# Edits to a minibinder against a DUF1667 domain-containing protein

The target is a DUF1667 domain-containing protein from Spirochaetota.

Target sequence: MSEMICITCPLGCHLSIQRISETEISVTGNRCSRGETYAKEELLFPKRVVTTTCRAVGLPAGAQAASLYAPRRVPVRTADAFPKEKIPELLKLAANLEVTLPVRRGEVLVRDALGTGIDLVATRTISCGEPS

Starting binder sequence: DEEELRNFKRVRVKRKGNEIEVLAPPEGAEEIADEMAWRFMIEAEKEGSPVRVLGEIKPAPDWARIKIRLIEQ

Backbone model:
């Protein structure tokens, strides 16, 4: 038996969950059907929008390059909810990825990450210095 | 309008060590997570730490749960 807090509305129902079979779950404590749906999805197909960082190539110029704290990484996230069980592999992919600057917010850095149909995108625009 | 005020007022932040948990309106959750991941990354680089940031957003119709943590320390 598992417990979780429903976050689908302000009531914050305390849910009690029992797995009956691979595809069937019993949920109690919900005050509406949204709590039951939330619990079932969370247990059977947990997904998360994931944000992390990747290494940047080509240091930013201008205001960021004038700072002692200019970033060496690019913030990224999955474009949609991503299978939770594949997060460890996603972190390894991101750790080995080098993102060439400049990058724009929303730019696709990895298409169809790990065969999920979900892209990994940049979450901030970062400029780089012009080559001389 | 009333729904916008509800969402705006529902942001809650909790910190435990290297983890920050935020409950926020779902419409703004990705932007909050993006900004927090950026801030954590910048602070880690200032300290010369090789730490990485992991953020997870669990969206729902009324709330999103955001967890952001350092994962290499």
């Amino acid at each position: 038996m598992s417990e979780m807090i429903c976050i689908t509305c302000p009531l914050g129902c305390h849910l009690s969950i029992q797995r009956i079979s691979e595809t069937e779950i019993s949920v109690t404590g919900n005050r509406c059907s949204r709590g039951e749906t939330y619990a079932k999805e969370e247990l059977l197909f947990p997904k998360r929008v994931v944000t992390t960082t990747c290494r940047a190539v080509g240091l930013p110029a201008g205001a960021q390059a004038a700072s002692l704290y200019a970033p060496r990484r690019v913030p990224v996230r999955t474009a949609d909810a991503f299978p939770k069980e594949k997060i460890p592999e996603l972190l390894k992919l991101a750790a080995n990825l080098e993102v060439t600057l400049p990058v724009r917010r929303g730019e696709v850095l990895v298409r169809d990450a790990l065969g999920t149909g979900i892209d990994l995108v940049a979450t901030r625009t970062i400029s780089c210095g012009e080559p001389s | 309008d009333e729904e916008e005020l509800r969402n705006f007022k529902r942001v809650r932040v909790k910190r435990k060590g290297n983890e920050i948990e935020v409950l926020a309106p779902p419409e703004g959750a990705e932007e909050i997570a993006d900004e927090m991941a950026w801030r954590f990354m910048i602070e880690a680089e200032k300290e010369g730490s090789p730490v990485r940031v992991l953020g997870e957003i669990k969206p729902a119709p009324d709330w999103a749960r955001i967890k952001i943590r350092l994962i290499e320390q």

None of these binders has been made or assayed, and all structures and binding effects are predictions.

## Trial 1: V53Q

The V53Q variant is predicted to bind more weakly than the template (the best design so far, here the starting one). Both side chains allow this strand 3 position a backbone hydrogen bond to target T52, but contacts elsewhere with target C9 and L91 lapse. Glutamine may support the strand less well than β-branched valine.

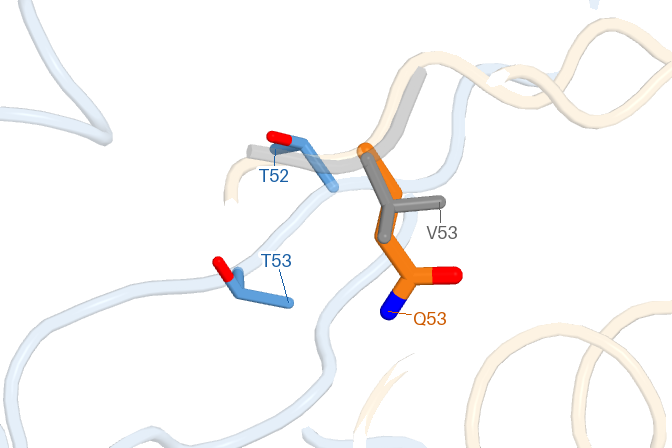
V53Q beside target T52 and T53, with the old side chain gray, the new one orange and target residues blue. Here and below, any dashes link polar atoms that lie close in one sampled model; some don't hold up in repeat predictions, and the text doesn't count them.

## Trial 2: A33H and G55Q

The A33H/G55Q variant is thought to be far less able to bind the target. In the template, A33 in helix 2 grazes target T51, and G55 in strand 3 pairs with its backbone. The variant has no reliable binding pose, so crowding around that threonine is only a guess, and neither edit can be singled out.

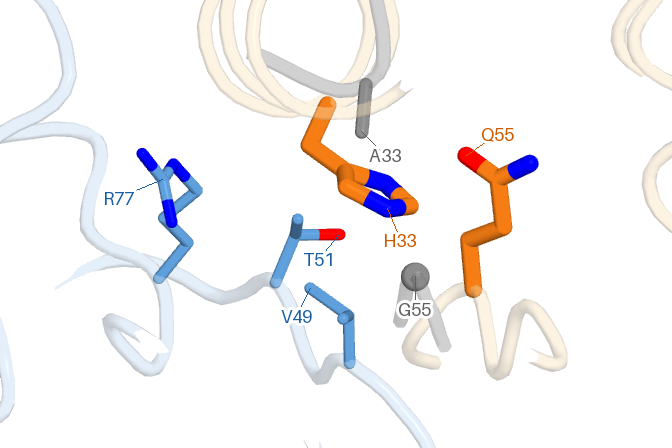
G55Q and A33H with target V49, T51 and R77.

## Trial 3: W38D

If W38D is made, binding is likely to be poorer. The tryptophan, in helix 2, lies against target P71, P75, R124 and I126. Aspartate offers a salt bridge to R124 instead, and binder E45 loses its hydrogen bonds to the target backbone. A charge pair apparently cannot replace the ring's broad packing.

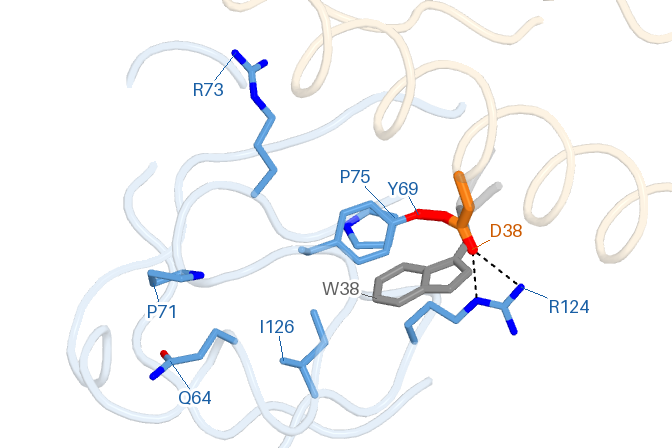
W38D among target residues including P71, P75, R124 and I126.

## Trial 4: E30Q and A37H

What is modeled here is E30Q with A37H, and the pair appears to impair binding. Both sit in helix 2. Glutamine still touches target R77 but lacks glutamate's salt bridge, while histidine presses on target T51, T52 and P75 where alanine only skimmed T51. Either the lost charge or the added bulk could be responsible.

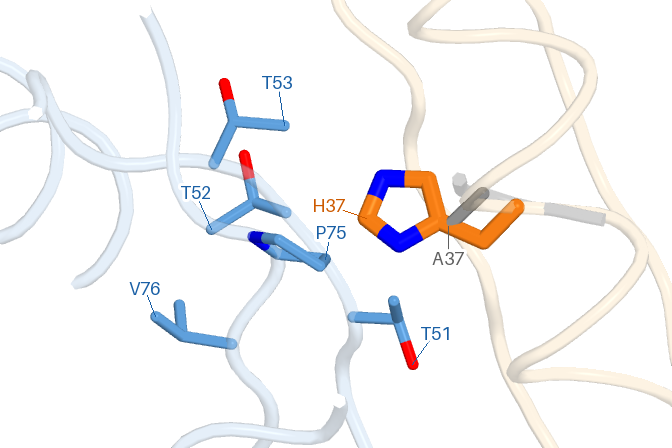
A37H with target T51, T52, T53, P75 and V76.

## Trial 5: A33P and E56D

Relative to the template, A33P with E56D is likely very detrimental to binding. No dependable pose emerges. Proline could disrupt helix 2, and aspartate in strand 3 may be too short to reproduce E56's salt bridge to target R48 and packing on target I87. The two effects cannot be separated.

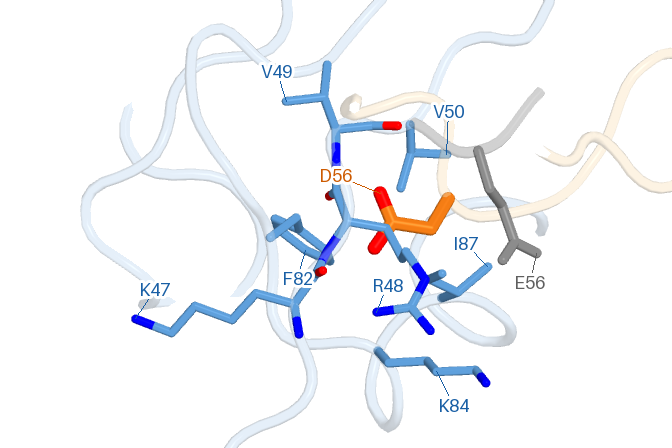
E56D, with the variant laid onto the earlier design's pose, near target residues including R48 and I87.

## Trial 6: L54Q

The L54Q variant is expected to bind more strongly, and it becomes the template. Leucine and glutamine both rest on target L91 from strand 3. Binder V53 gains packing on target T53, while other binder residues lose touch with target I87, L91 and A95. These mixed changes do not clearly explain the gain.

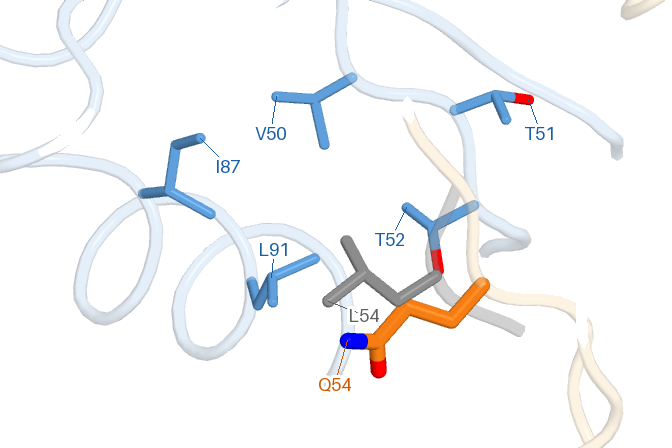
L54Q with target V50, T51, T52, I87 and L91.

## Trial 7: G55E and I57M

The G55E/I57M variant is thought to be much less able to bind. Both strand 3 positions keep their backbone pairing, with target T51 and V49 respectively, and methionine packs on V49 as isoleucine did. Glutamate adds a side chain against T51, while binder E45 and V53 lose contacts. As in trial 2, replacing the glycine may crowd the interface, but a second edit again clouds the inference.

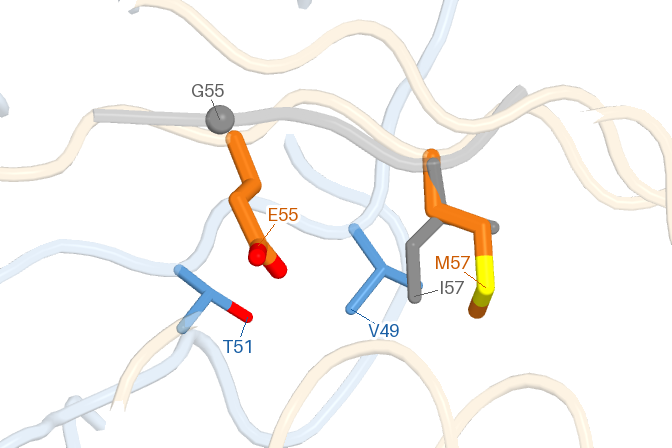
G55E and I57M with target V49 and T51.

## Trial 8: R52K

If R52K is made, binding is likely to be comparable, and the template stays. The strand 3 arginine lies against target R73, a like charge, whereas lysine only brushes target T53, R73 and A95. Lost packing and eased repulsion may cancel.

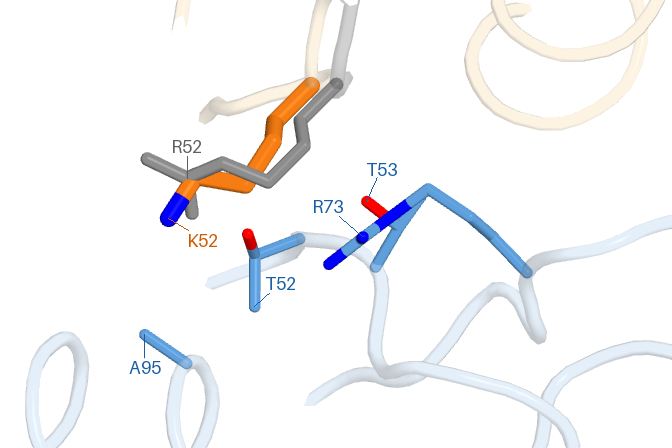
R52K with target T52, T53, R73 and A95.

## Trial 9: D34Y

Modeled next is D34Y, which appears to impair binding severely. The helix 2 aspartate forms salt bridges with target R77 and R105. Tyrosine hydrogen-bonds to R77 and adds packing on target T51, but carries no charge, and binder E30 also loses its bridge to R77. Although binder E31 picks up R105, this basic patch seems to prefer a small acid at position 34.

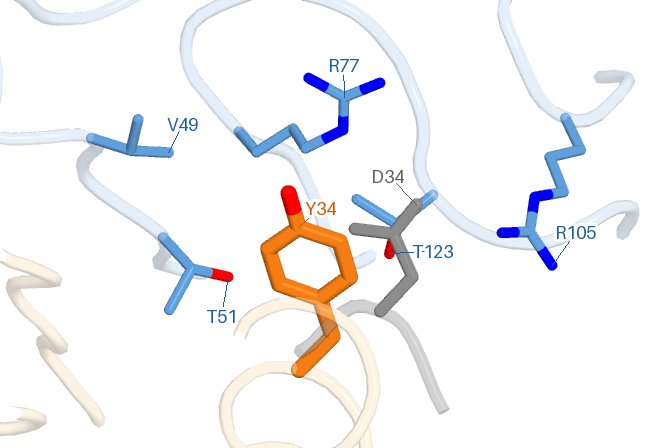
D34Y with target V49, T51, R77, R105 and T123.

## Trial 10: Q54R

Q54R is likely neutral for binding and is not kept. Arginine leans on target L91 just as glutamine does, suggesting that the aliphatic stem of either residue suffices for this contact.

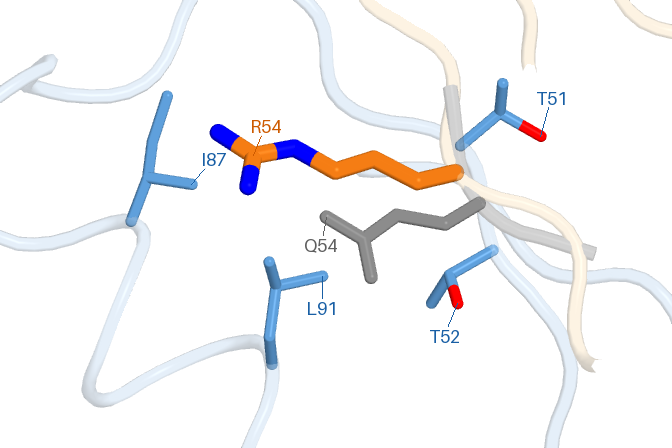
Q54R with target T51, T52, I87 and L91.

## Trial 11: A33M

The A33M variant is predicted to bind more strongly and takes over as the template. Alanine has no stable target contact, whereas methionine reaches from helix 2 to target V49 and T51. Its flexible, nonpolar chain plausibly fills spare room there. The earlier histidine and proline differ in shape and chemistry, and each came with a second edit.

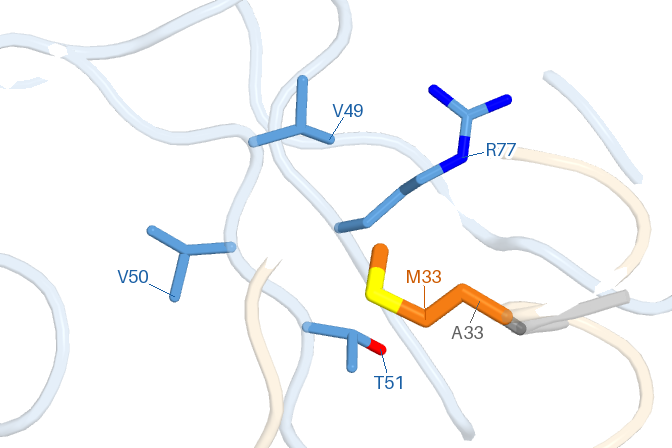
A33M with target V49, V50, T51 and R77.

## Trial 12: I42R

The I42R variant is thought to be just as able to bind, so the template stands. From helix 2, arginine retains isoleucine's packing on target P71 and adds a hydrogen bond to the backbone of target Y69. Binder M41 loses contact with P71, perhaps offsetting that bond.

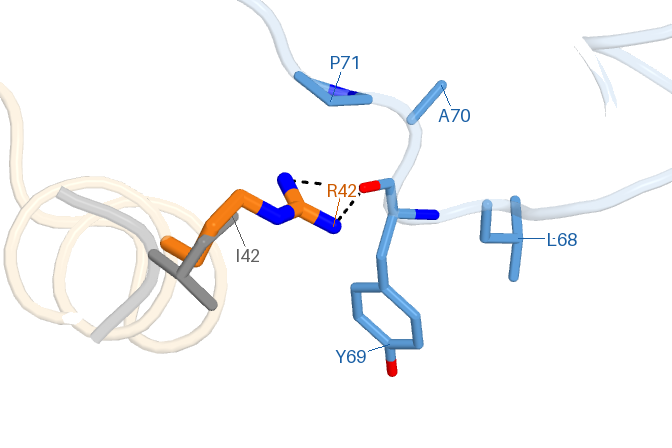
I42R with target L68, Y69, A70 and P71.

## Trial 13: K58E

If K58E is made, binding is likely to be similar, and the edit is dropped. The strand 3 lysine hydrogen-bonds to target Y38 and pairs with target E42, but sits near the positive target R48. Glutamate keeps only the packing on R48. Relief from repulsion may balance the lost bonds.

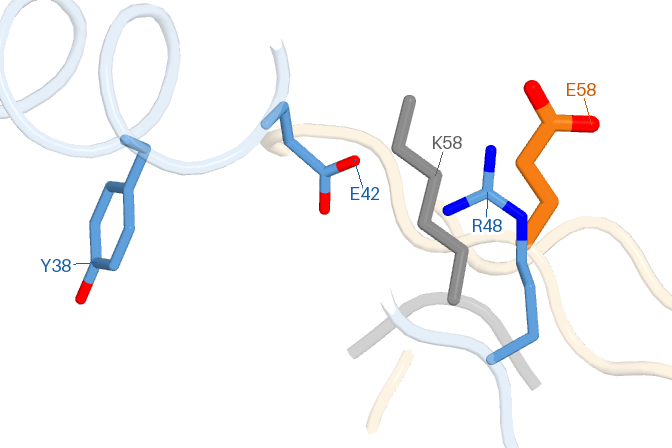
K58E with target Y38, E42 and R48.

## Trial 14: R65M

In the model, R65M appears to leave binding unaffected, and it is not adopted. The edit removes a strand 4 charge near target R48. Methionine just reaches target I7, on which binder L23 now also packs. The original repulsion therefore seems to cost little.

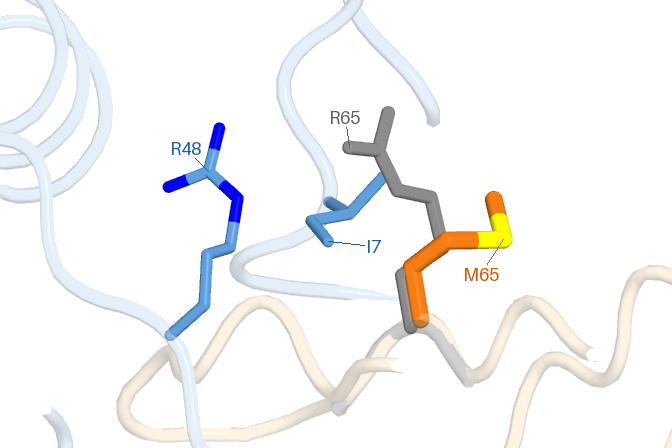
R65M with target I7 and R48.

## Trial 15: K46I and D62T

Together, K46I and D62T are likely highly detrimental to binding. Neither residue at position 46 in helix 2 holds a target contact. D62, in a binder loop, packs on target T8 and C9 and forms a salt bridge with target R34, all of which threonine forfeits. The pose shifts, and contacts with target R77 and P71 are lost. Losing the loop's anchor is a plausible cause, though D62T is not tried alone.

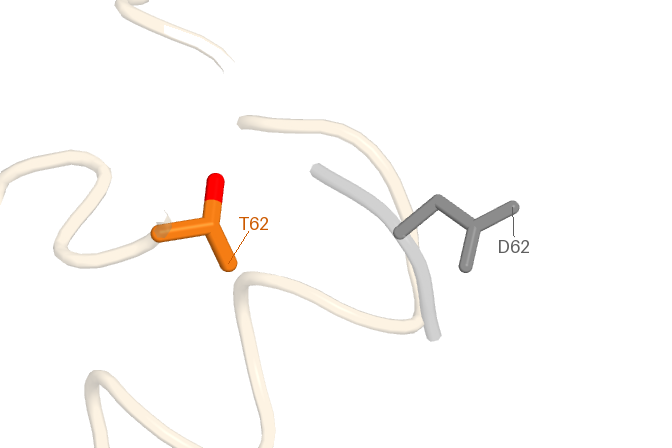
D62T, with the old binder laid onto the new pose and no target residue near enough to draw.

## Trial 16: K58R

The K58R variant is expected to bind on par with the template, which is retained. Arginine preserves lysine's hydrogen bond to target Y38, salt bridge to target E42 and proximity to target R48. With trial 13, this suggests a position tolerant of either charge.

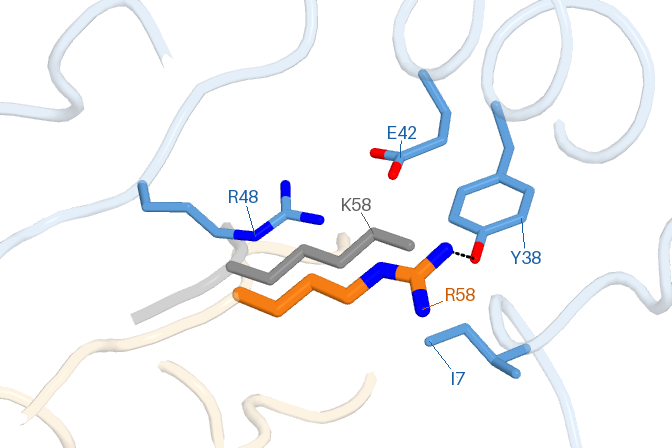
K58R with target I7, Y38, E42 and R48.

## Trial 17: E35N and Q73G

The E35N/Q73G variant is thought to bind about as well as the template and does not replace it. In helix 2, asparagine exchanges glutamate's salt bridge to target R124 for a hydrogen bond. Glycine removes the faint contact between the binder's loop residue Q73 and target R73. Neither original interaction seems essential.

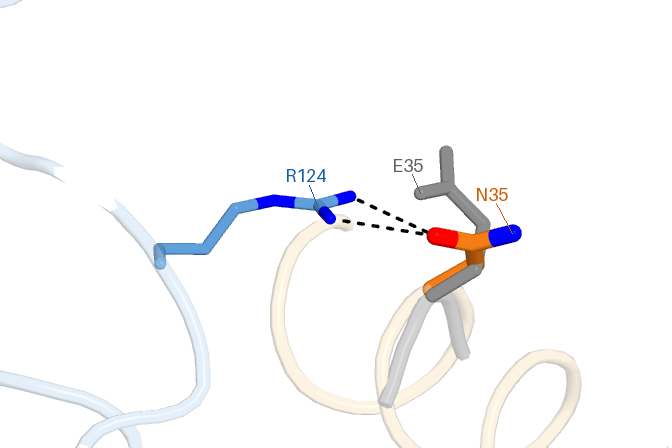
E35N with target R124.

## Trial 18: E45D and Q54Y

If E45D and Q54Y are made, binding is likely to be better, and both enter the template. In helix 2, aspartate gives up glutamate's hydrogen bond to the backbone of target R73 and keeps the one to R72. It adds a salt bridge to R72 and a hydrogen bond to target Y69, on which binder I42 and K46 now pack. In strand 3, tyrosine extends glutamine's contact with target L91 to V50 and I87, a nonpolar patch suited to a ring. Either edit, or both, could supply the gain.

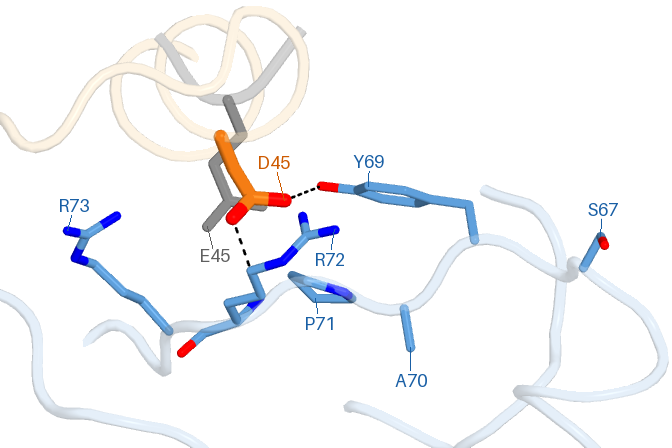
E45D with target residues including Y69, P71, R72 and R73.

## Trial 19: V53I

The modeled V53I edit appears to leave binding unchanged and is not carried forward. Isoleucine keeps valine's backbone hydrogen bond to target T52 and packing on target T53, and adds packing on T52. Set against glutamine in trial 1, this suggests that a nonpolar, β-branched residue suits the strand.

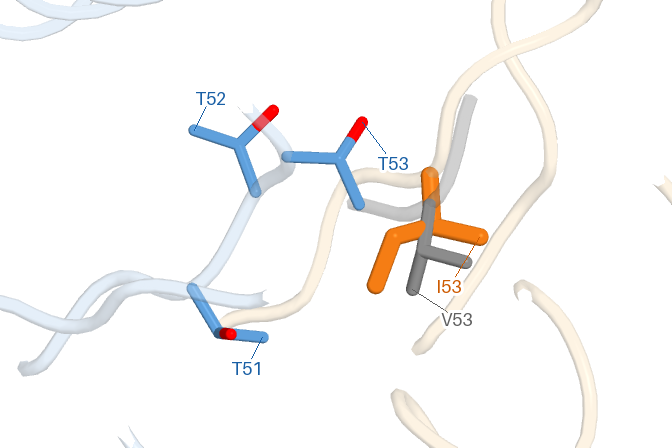
V53I with target T51, T52 and T53.

## The final design and what the target favors

The best design is that of trial 18, which differs from the start by A33M, E45D and L54Y. It is predicted to bind far better than the starting design, with a confidently modeled interface.

Final binder sequence: DEEELRNFKRVRVKRKGNEIEVLAPPEGAEEIMDEMAWRFMIEADKEGSPVRVYGEIKPAPDWARIKIRLIEQ

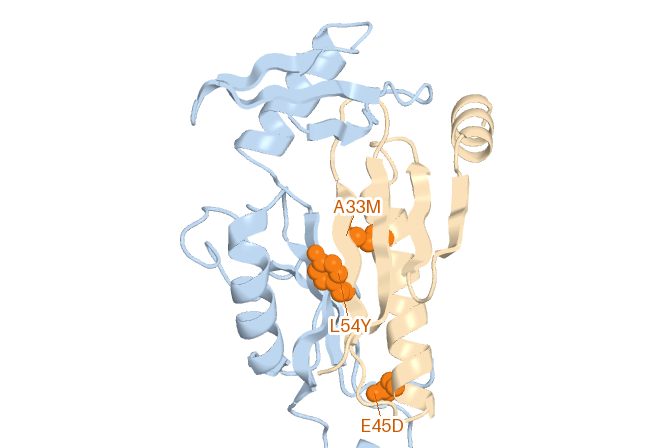
The final complex, with the target pale blue, the binder pale orange and side chains that differ from the start as orange spheres.

The predictions favor a binder whose strand 3 pairs with the target strand around V49 to T53. Binder position 53 suits valine or isoleucine, and G55, E56 and I57 are best retained, although they were changed only in paired edits. Binder position 54 accepts varied side chains against target L91, with tyrosine covering the most of that nonpolar patch.

Along helix 2, the predictions favor methionine at 33 against target V49 and T51, and tryptophan at 38 against target P75, R124 and I126. Acids face the target's arginines: binder D34, probably with E30, at R77; D45 at R72; and, beyond the helix, D62 at R34. The evidence is firmest for D34. Binder positions 35, 42, 52, 58 and 65 tolerate the substitutions tried.

The predictions argue against trading W38's packing for a charge, or D34's charge for a ring, and against glutamine at 53. More tentatively, they discourage large side chains at 55, proline within helix 2 and loss of the acid at 62.